Shaping a nanobody against a DUF551 domain-containing protein

The starting design is a nanobody that lays its CDR2 across a helix and a neighbouring loop of the target, a DUF551 domain-containing protein from the Patescibacteria group.

Target sequence: MIVPKINDWVAYRDRSDGPGKVVAVDKKKEMFTADFLTEPDYENPSVGSPERSGWLSFSEIEYIISEPKKIAELEKEYSNST

Starting nanobody: EVQLVESGGGLVQAGGSLRLSCAASGFTSSSSKMTWYRQAPGKEREWVAAIIAGVFENYADSVKGRFTISRDNSKNTVYLQMNSLKPEDTAVYYCNVGIRVEKGVFEHYWGQGTQVTVSS

Structure prediction before any mutation:
Amino acid sequence: MIVPKINDWVAYRDRSDGPGKVVAVDKKKEMFTADFLTEPDYENPSVGSPERSGWLSFSEIEYIISEPKKIAELEKEYSNST
Amino acid sequence: EVQLVESGGGLVQAGGSLRLSCAASGFTSSSSKMTWYRQAPGKEREWVAAIIAGVFENYADSVKGRFTISRDNSKNTVYLQMNSLKPEDTAVYYCNVGIRVEKGVFEHYWGQGTQVTVSS
Repeated sequence: MIVPKINDWVAYRDRSDGPGKVVAVDKKKEMFTADFLTEPDYENPSVGSPERSGWLSFSEIEYIISEPKKIAELEKEYSNST
Repeated sequence: EVQLVESGGGLVQAGGSLRLSCAASGFTSSSSKMTWYRQAPGKEREWVAAIIAGVFENYADSVKGRFTISRDNSKNTVYLQMNSLKPEDTAVYYCNVGIRVEKGVFEHYWGQGTQVTVSS
């Protein structure tokens, strides 16, 4: 089971938006919240301001993004959106 | 003027491969999201794969492990490598790009589509 940390970038199952930057973690309930770069829009997808999720289960995390170059690009996009 | 041109579609046997291209022109800023969609006859358009912030790739469950999205920034082109094709993948494939026109404001553009037909 993947346990995220605050400020991790997570790939989350079944989201066409994202990845999500972790904002809060509840290890006891095995849940977290994150800011996702965009929400899905089937006809007119957009990338805009990050959107804070509700509480999400650890069990649906696919992986944590660890490559420094990818993290740098995600942080740049996050900063441009806030 | 923004233009998107899809290419690489065609007729292929089940189990085969195709590589679709989406060539973009008419803008000078990088987009944050480029997406492939598909629409089969009598069905609603569905998303297939997206590349977000140029570095994060995401896929619909129906194509995970078989399709790969990638981007060549030097050519302003996005690719969809489609392997292990099934008759169910038969559709018109469209690319979409979201272009930042102001902070927090994006416009979306669509190509005209390219036909993919997978025969058994």

Numbering runs sequentially along each chain, with no antibody scheme. All structures and binding outcomes here are computational estimates, and none has been measured.

The binder's Ile52 and Phe56 rest on the target's loop around Gly18, while Ala53 and Val55 lie along the helical face from Lys70 to Glu77. From CDR3, Arg100 forms a salt bridge with the target's Glu77. This design is the first baseline, and any design that outranks the baseline takes its place.

1. What happens when K103L and F106L put leucines into CDR3? Lys103 lies against the target's Asn80 and Thr82, hydrogen bonding to the Thr82 backbone, while Phe106 only grazes Ser46, Gly48 and Glu77. The design comes out behind in the prediction. It has no reliable pose, so neither replacement can be singled out, though the polar end of the target may suit lysine better than leucine.

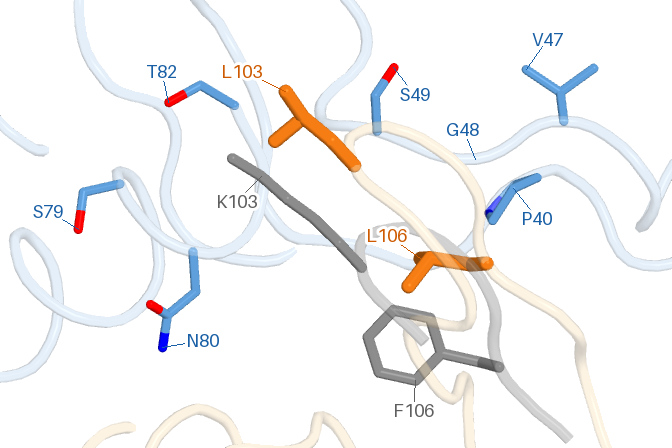
K103L and F106L near the target's Gly48, Asn80 and Thr82, with old side chains gray, new ones orange and target residues blue. Throughout, dashed lines are the polar contacts of just the one model drawn; the text counts only contacts that most of the models share.

2. How does the binder respond to the added bulk of I52F and G104I? Ile52 in CDR2 touches the target's Asp17 and Gly18, and Gly104 in CDR3 has no lasting contact. The prediction puts this design ahead, and both replacements enter the baseline. Phe52 reaches the target's Leu37, Thr38 and Glu77, Ile104 covers Val47 to Ser49, and the binder's Lys33 gains a hydrogen bond to the Glu39 backbone. Burying more surface probably helps, though the share of each replacement is unclear.

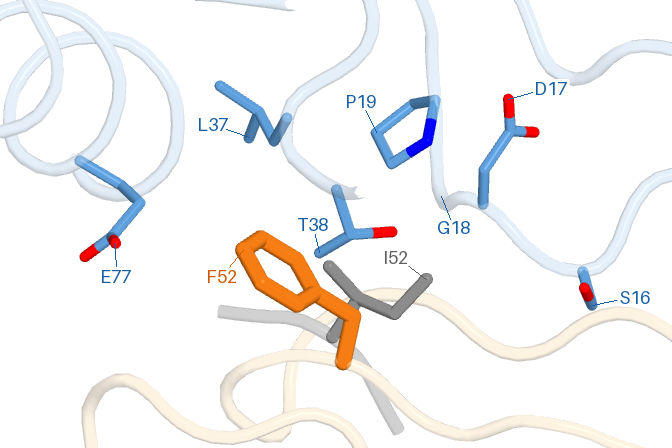
I52F among the target's Asp17, Gly18, Leu37, Thr38 and Glu77.

3. What do N58L and I104L do together? Asn58 in CDR2 hydrogen bonds to the backbone of the target's Tyr12 and Arg15, and Ile104 sits on Val47 to Ser49. This pair comes out far behind in the prediction, with no dependable pose. Leucine's side chain cannot make the hydrogen bonds at 58, a plausible cause, but the altered branching at 104 could also matter.

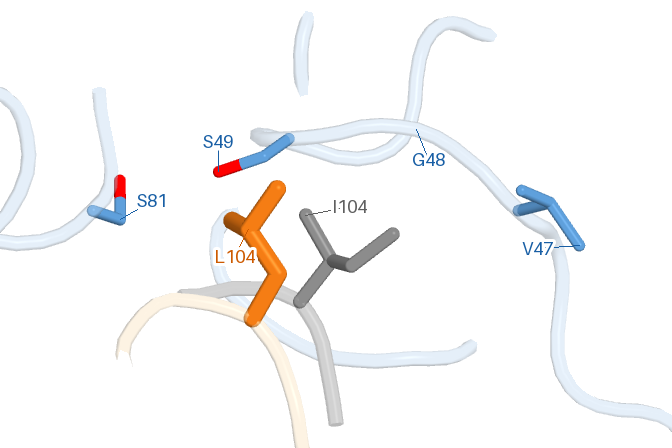
I104L beside the target's Val47, Gly48 and Ser49, with the variant laid onto the earlier design's pose.

4. What does V55W do at the helix? Val55 rests on the target's Lys70, Glu73 and Leu74. The design comes out ahead in the prediction, so Trp55 joins the baseline. The indole keeps Lys70 and Leu74, extends to the target's Ile65 and hydrogen bonds to Glu73. Elsewhere, the binder's framework Tyr37 gains a hydrogen bond to the target's Asp41. Tryptophan seems to suit this mixed patch by offering a broad nonpolar face and an NH for the acid.

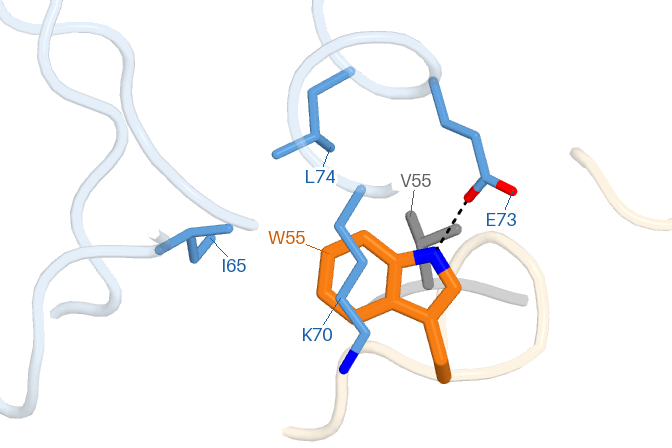
V55W against the target's Ile65, Lys70, Glu73 and Leu74.

5. How does CDR3 fare with I104G and H108D? Ile104 touches the target's Ser49 and pairs backbone to backbone with Gly48, while His108 hydrogen bonds to Ser46. In the prediction, the design comes out behind. Neither new residue holds a contact and the pose shifts. The binder's Lys33 trades its hydrogen bonds to the target's Thr38 and Glu39 for a salt bridge with Glu39. A floppier loop or an added acid near an acidic surface could be responsible.

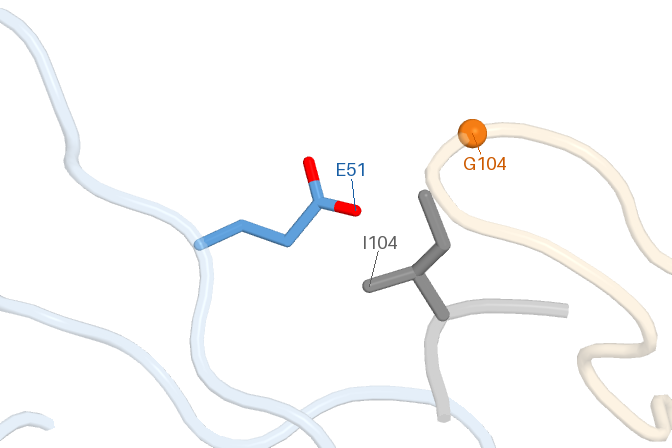
I104G near the target's Glu51, with the old binder laid onto the new pose.

6. What follows from R100F and V105P? Arg100 makes the salt bridge to the target's Glu77, whereas Val105 only brushes Ser46 and Gly48. The result is a design far behind in the prediction. The binder moves, leaving Phe100 skimming the target's Val47 and Glu77 and Pro105 skimming Tyr42. The missing charge pair is a likely cost, and proline may also distort the loop.

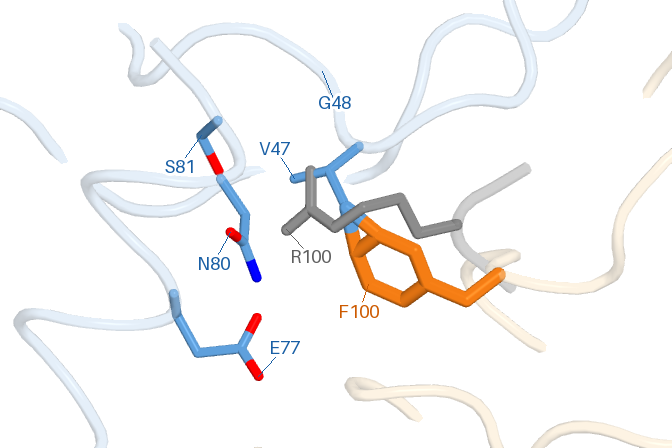
R100F near the target's Val47, Glu77 and Asn80.

7. What is the effect of F52Q and W55I in CDR2? Phe52 leans on the target's Thr38, and Trp55 covers Ile65, Lys70 and Leu74 while bonding to Glu73. The prediction leaves this design far behind, without a credible pose. Both rings go at once, along with the indole NH, so the two losses cannot be weighed separately.

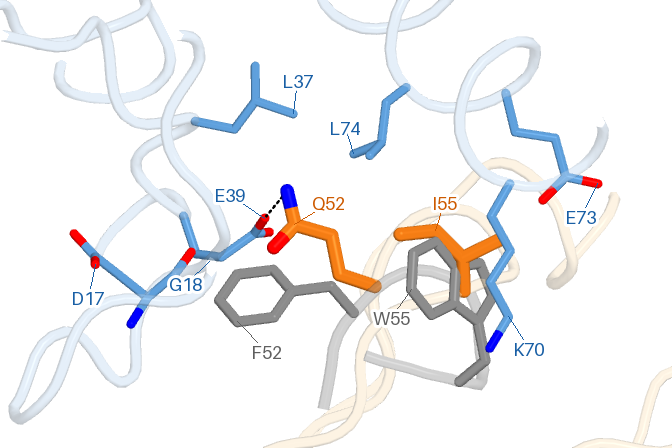
F52Q and W55I near the target's Gly18, Leu37, Lys70, Glu73 and Leu74.

8. And if F52Q is paired with K103H? Phe52 contacts the target's Thr38, while Lys103 runs along Asn80 to Thr82 and bonds to the Thr82 backbone. This design also comes out far behind in the prediction. Gln52 makes only glancing contact with the target's Asp17, Gly18 and Leu37, and His103 bonds to the Asn80 backbone instead. Glutamine probably fills the space between the target's loops poorly, though histidine's shorter reach may contribute.

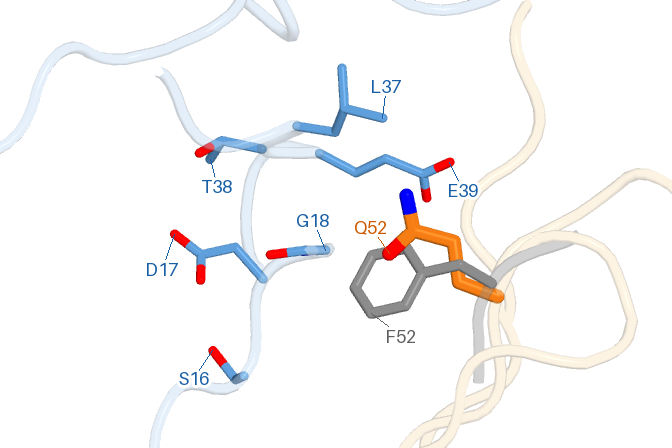
F52Q between the target's Asp17, Gly18, Leu37 and Thr38.

9. What do the rings introduced by K33H and F56W change? Lys33 in CDR1 hydrogen bonds to the target's Thr38 and to the backbone of Ser16 and Glu39. Phe56 nestles against Ala11, Gly18, Pro19 and Ile65. Together the replacements put the design far behind in the prediction. Of lysine's bonds, His33 keeps only the one to Ser16, and Trp56 gains Ser16 but leaves Ala11 and Ile65. Histidine may be too short to link the loops, and tryptophan too wide for its niche.

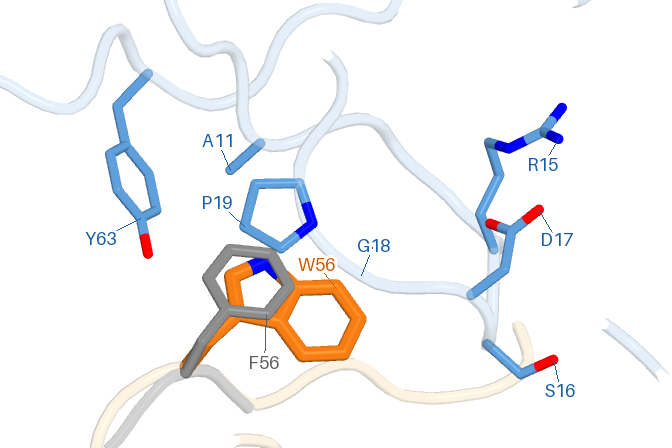
F56W near the target's Ala11, Ser16, Gly18 and Pro19.

10. Does E107I make a difference? Glu107 in CDR3 has no consistent contact with the target. The design comes out about level in the prediction, and the baseline keeps Glu107. Ile107 touches the target's Pro45, and the binder's His108 settles against Glu39. These contacts may be too peripheral to count for much.

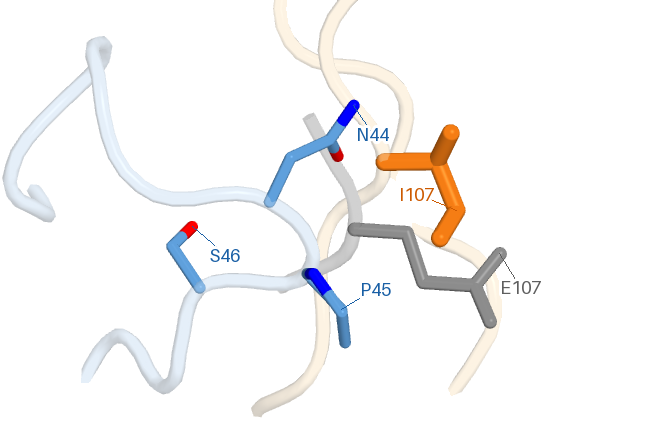
E107I beside the target's Asn44, Pro45 and Ser46.

11. How do the small polar replacements F56N and R100T fare? Phe56 occupies the target's niche around Ala11, Pro19 and Ile65, and Arg100 pairs with Glu77. They send the design far behind in the prediction, and no trustworthy pose emerges. Asparagine offers little nonpolar surface and threonine has no charge, so either could explain the result.

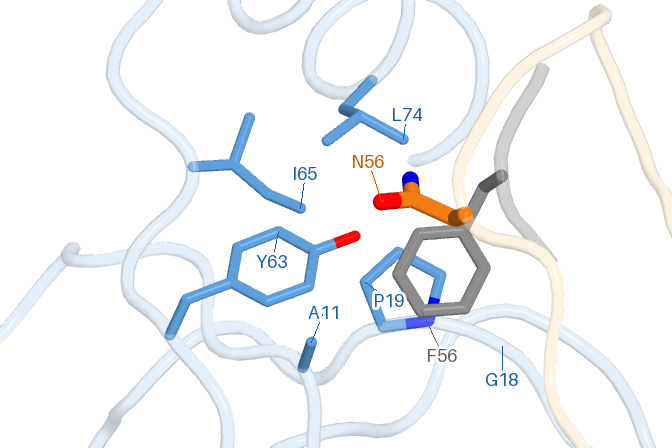
F56N near the target's Ala11, Gly18, Pro19 and Ile65, with the variant laid onto the earlier design's pose.

12. What comes of shortening side chains with K33T and F106V? Lys33 links the target's Ser16, Thr38 and Glu39, and Phe106 now lies on Glu39 and Gly48. The prediction places the design behind. Thr33 still touches Thr38 but loses the hydrogen bonds, while Val106 makes a backbone bond with the target's Ser46. That bond apparently does not make up for the reach and surface given up.

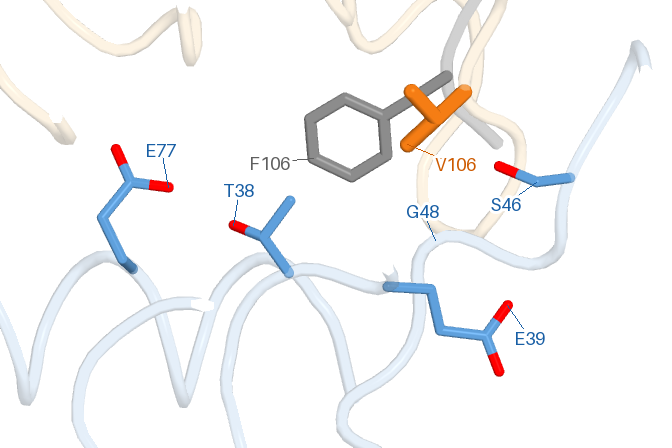
F106V near the target's Glu39, Ser46 and Gly48.

13. What does F52L do on its own? The Phe52 ring rests on the target's Thr38. With leucine there, the design comes out behind in the prediction. Leu52 touches both Leu37 and Thr38, but the binder's Tyr37 loses its hydrogen bond to the target's Asp41. This lone replacement suggests that greasiness is not enough, and that the ring's size or flatness helps seat the binder.

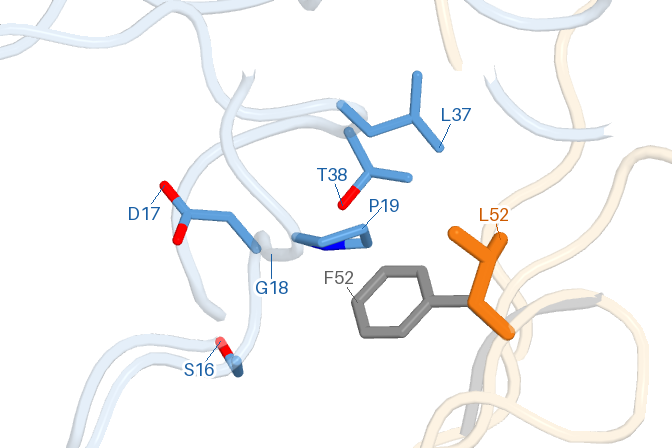
F52L next to the target's Gly18, Leu37 and Thr38.

14. What about F52M combined with Y59I? Phe52 sits on the target's Thr38, and Tyr59 in CDR2 hardly reaches Asp14. Here the design falls far behind in the prediction. Met52 lies toward the target's Gly18 and Leu37, Ile59 stays marginal, and the binder's Lys33 loses its hydrogen bonds to Thr38 and Glu39. This fits a preference for a ring at 52, although Y59I might disturb the binder's own structure.

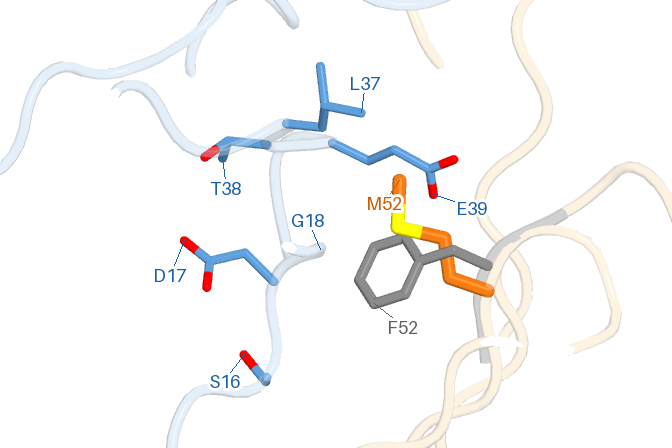
F52M among the target's Gly18, Leu37, Thr38 and Glu39.

15. Where do W55F and R100V leave the design? Trp55 spans the target's Ile65, Lys70 and Leu74 and bonds to Glu73, while Arg100 engages Glu77. It ends up far behind in the prediction, lacking a convincing pose. Phenylalanine is aromatic but has no ring NH, and valine cannot form a salt bridge. Losing both polar links to the helix is the likely trouble.

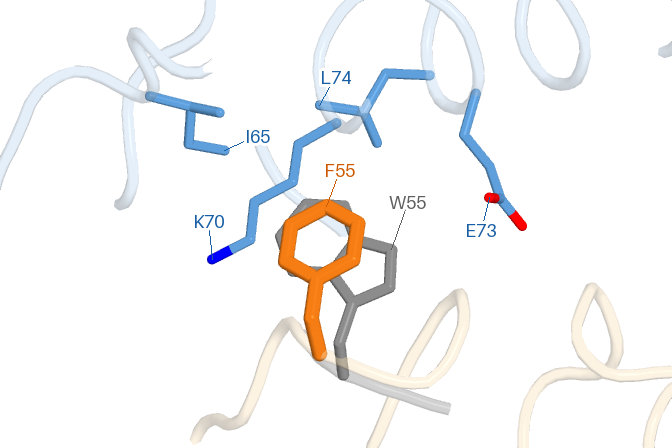
W55F facing the target's Ile65, Lys70, Glu73 and Leu74.

16. How does F106P affect CDR3? Phe106 covers the target's Glu39 and Gly48. The proline design comes out behind in the prediction. Pro106 keeps only Glu39, the pose shifts, and the binder's Lys33 again swaps its hydrogen bonds to the target's Thr38 and Glu39 for a salt bridge. As with leucine and valine here, reduced bulk may matter, and proline also constrains the backbone.

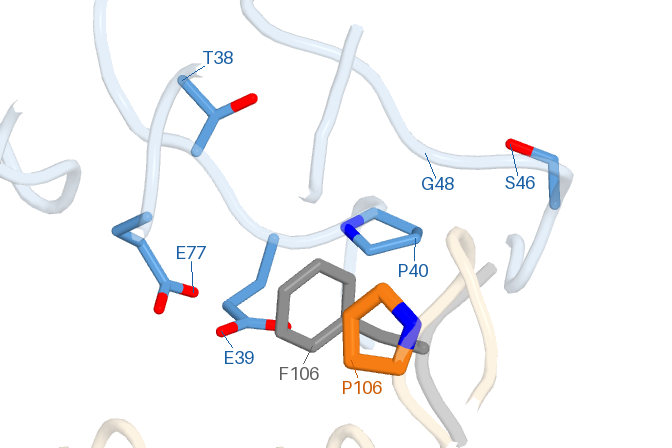
F106P near the target's Thr38, Glu39 and Gly48.

17. What do A53L and N58R bring to CDR2? Ala53 scarcely touches the target's Glu73, and Asn58 bonds to the backbone of Tyr12 and Arg15. This design comes out ahead in the prediction, and the baseline takes both replacements. Leu53 lies along the target's Glu73 and Glu77. Arg58 keeps the backbone bonds, rests on Ser16 and adds a salt bridge to Glu62, while the binder's Lys33 gives up its bond to Thr38. Fuller helix coverage and the added charge pair could each contribute.

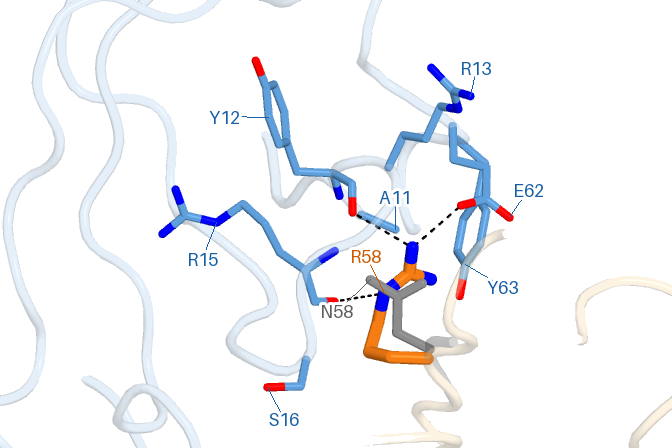
N58R near the target's Tyr12, Arg15, Ser16 and Glu62.

The best design overall carries I52F, A53L, V55W, N58R and G104I. It comes out far ahead of the start in the prediction, with moderate confidence in its modelled interface.

Final nanobody: EVQLVESGGGLVQAGGSLRLSCAASGFTSSSSKMTWYRQAPGKEREWVAAIFLGWFERYADSVKGRFTISRDNSKNTVYLQMNSLKPEDTAVYYCNVGIRVEKIVFEHYWGQGTQVTVSS

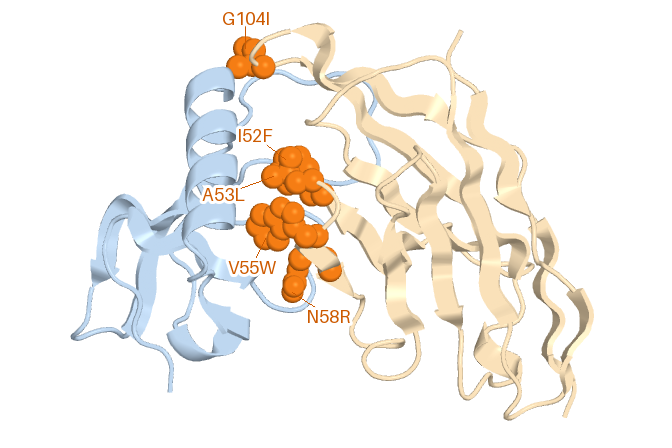
The whole final complex, with the target pale blue, the binder pale orange and side chains that differ from the start as orange spheres.

What does this target want from a binder? The predictions favor an aromatic CDR2, with Phe52 against the target's Leu37 and Thr38, and Trp55 covering Ile65 and Leu74 while bonding to Glu73. Single replacements support both choices. Paired replacements point less directly to Phe56 in the niche by the target's Pro19, and Leu53 on the helix.

Around that core, the predictions favor long, basic side chains on the binder: Lys33 for the target's Ser16 and Glu39 backbone, Arg58 for Glu62 and the Tyr12 and Arg15 backbone, Arg100 for Glu77, and Lys103 for Thr82. This evidence also comes from paired changes. In CDR3, nonpolar bulk at 104 and 106 suits the target's loop around Ser49, while position 107 accepts either glutamate or isoleucine.

The predictions argue against shrinking the rings at 52, 55 and 106, changing Phe56, removing those positive charges, or putting proline at 106. Added bulk appears to serve best when it preserves the polar links to the target's backbone and acidic side chains.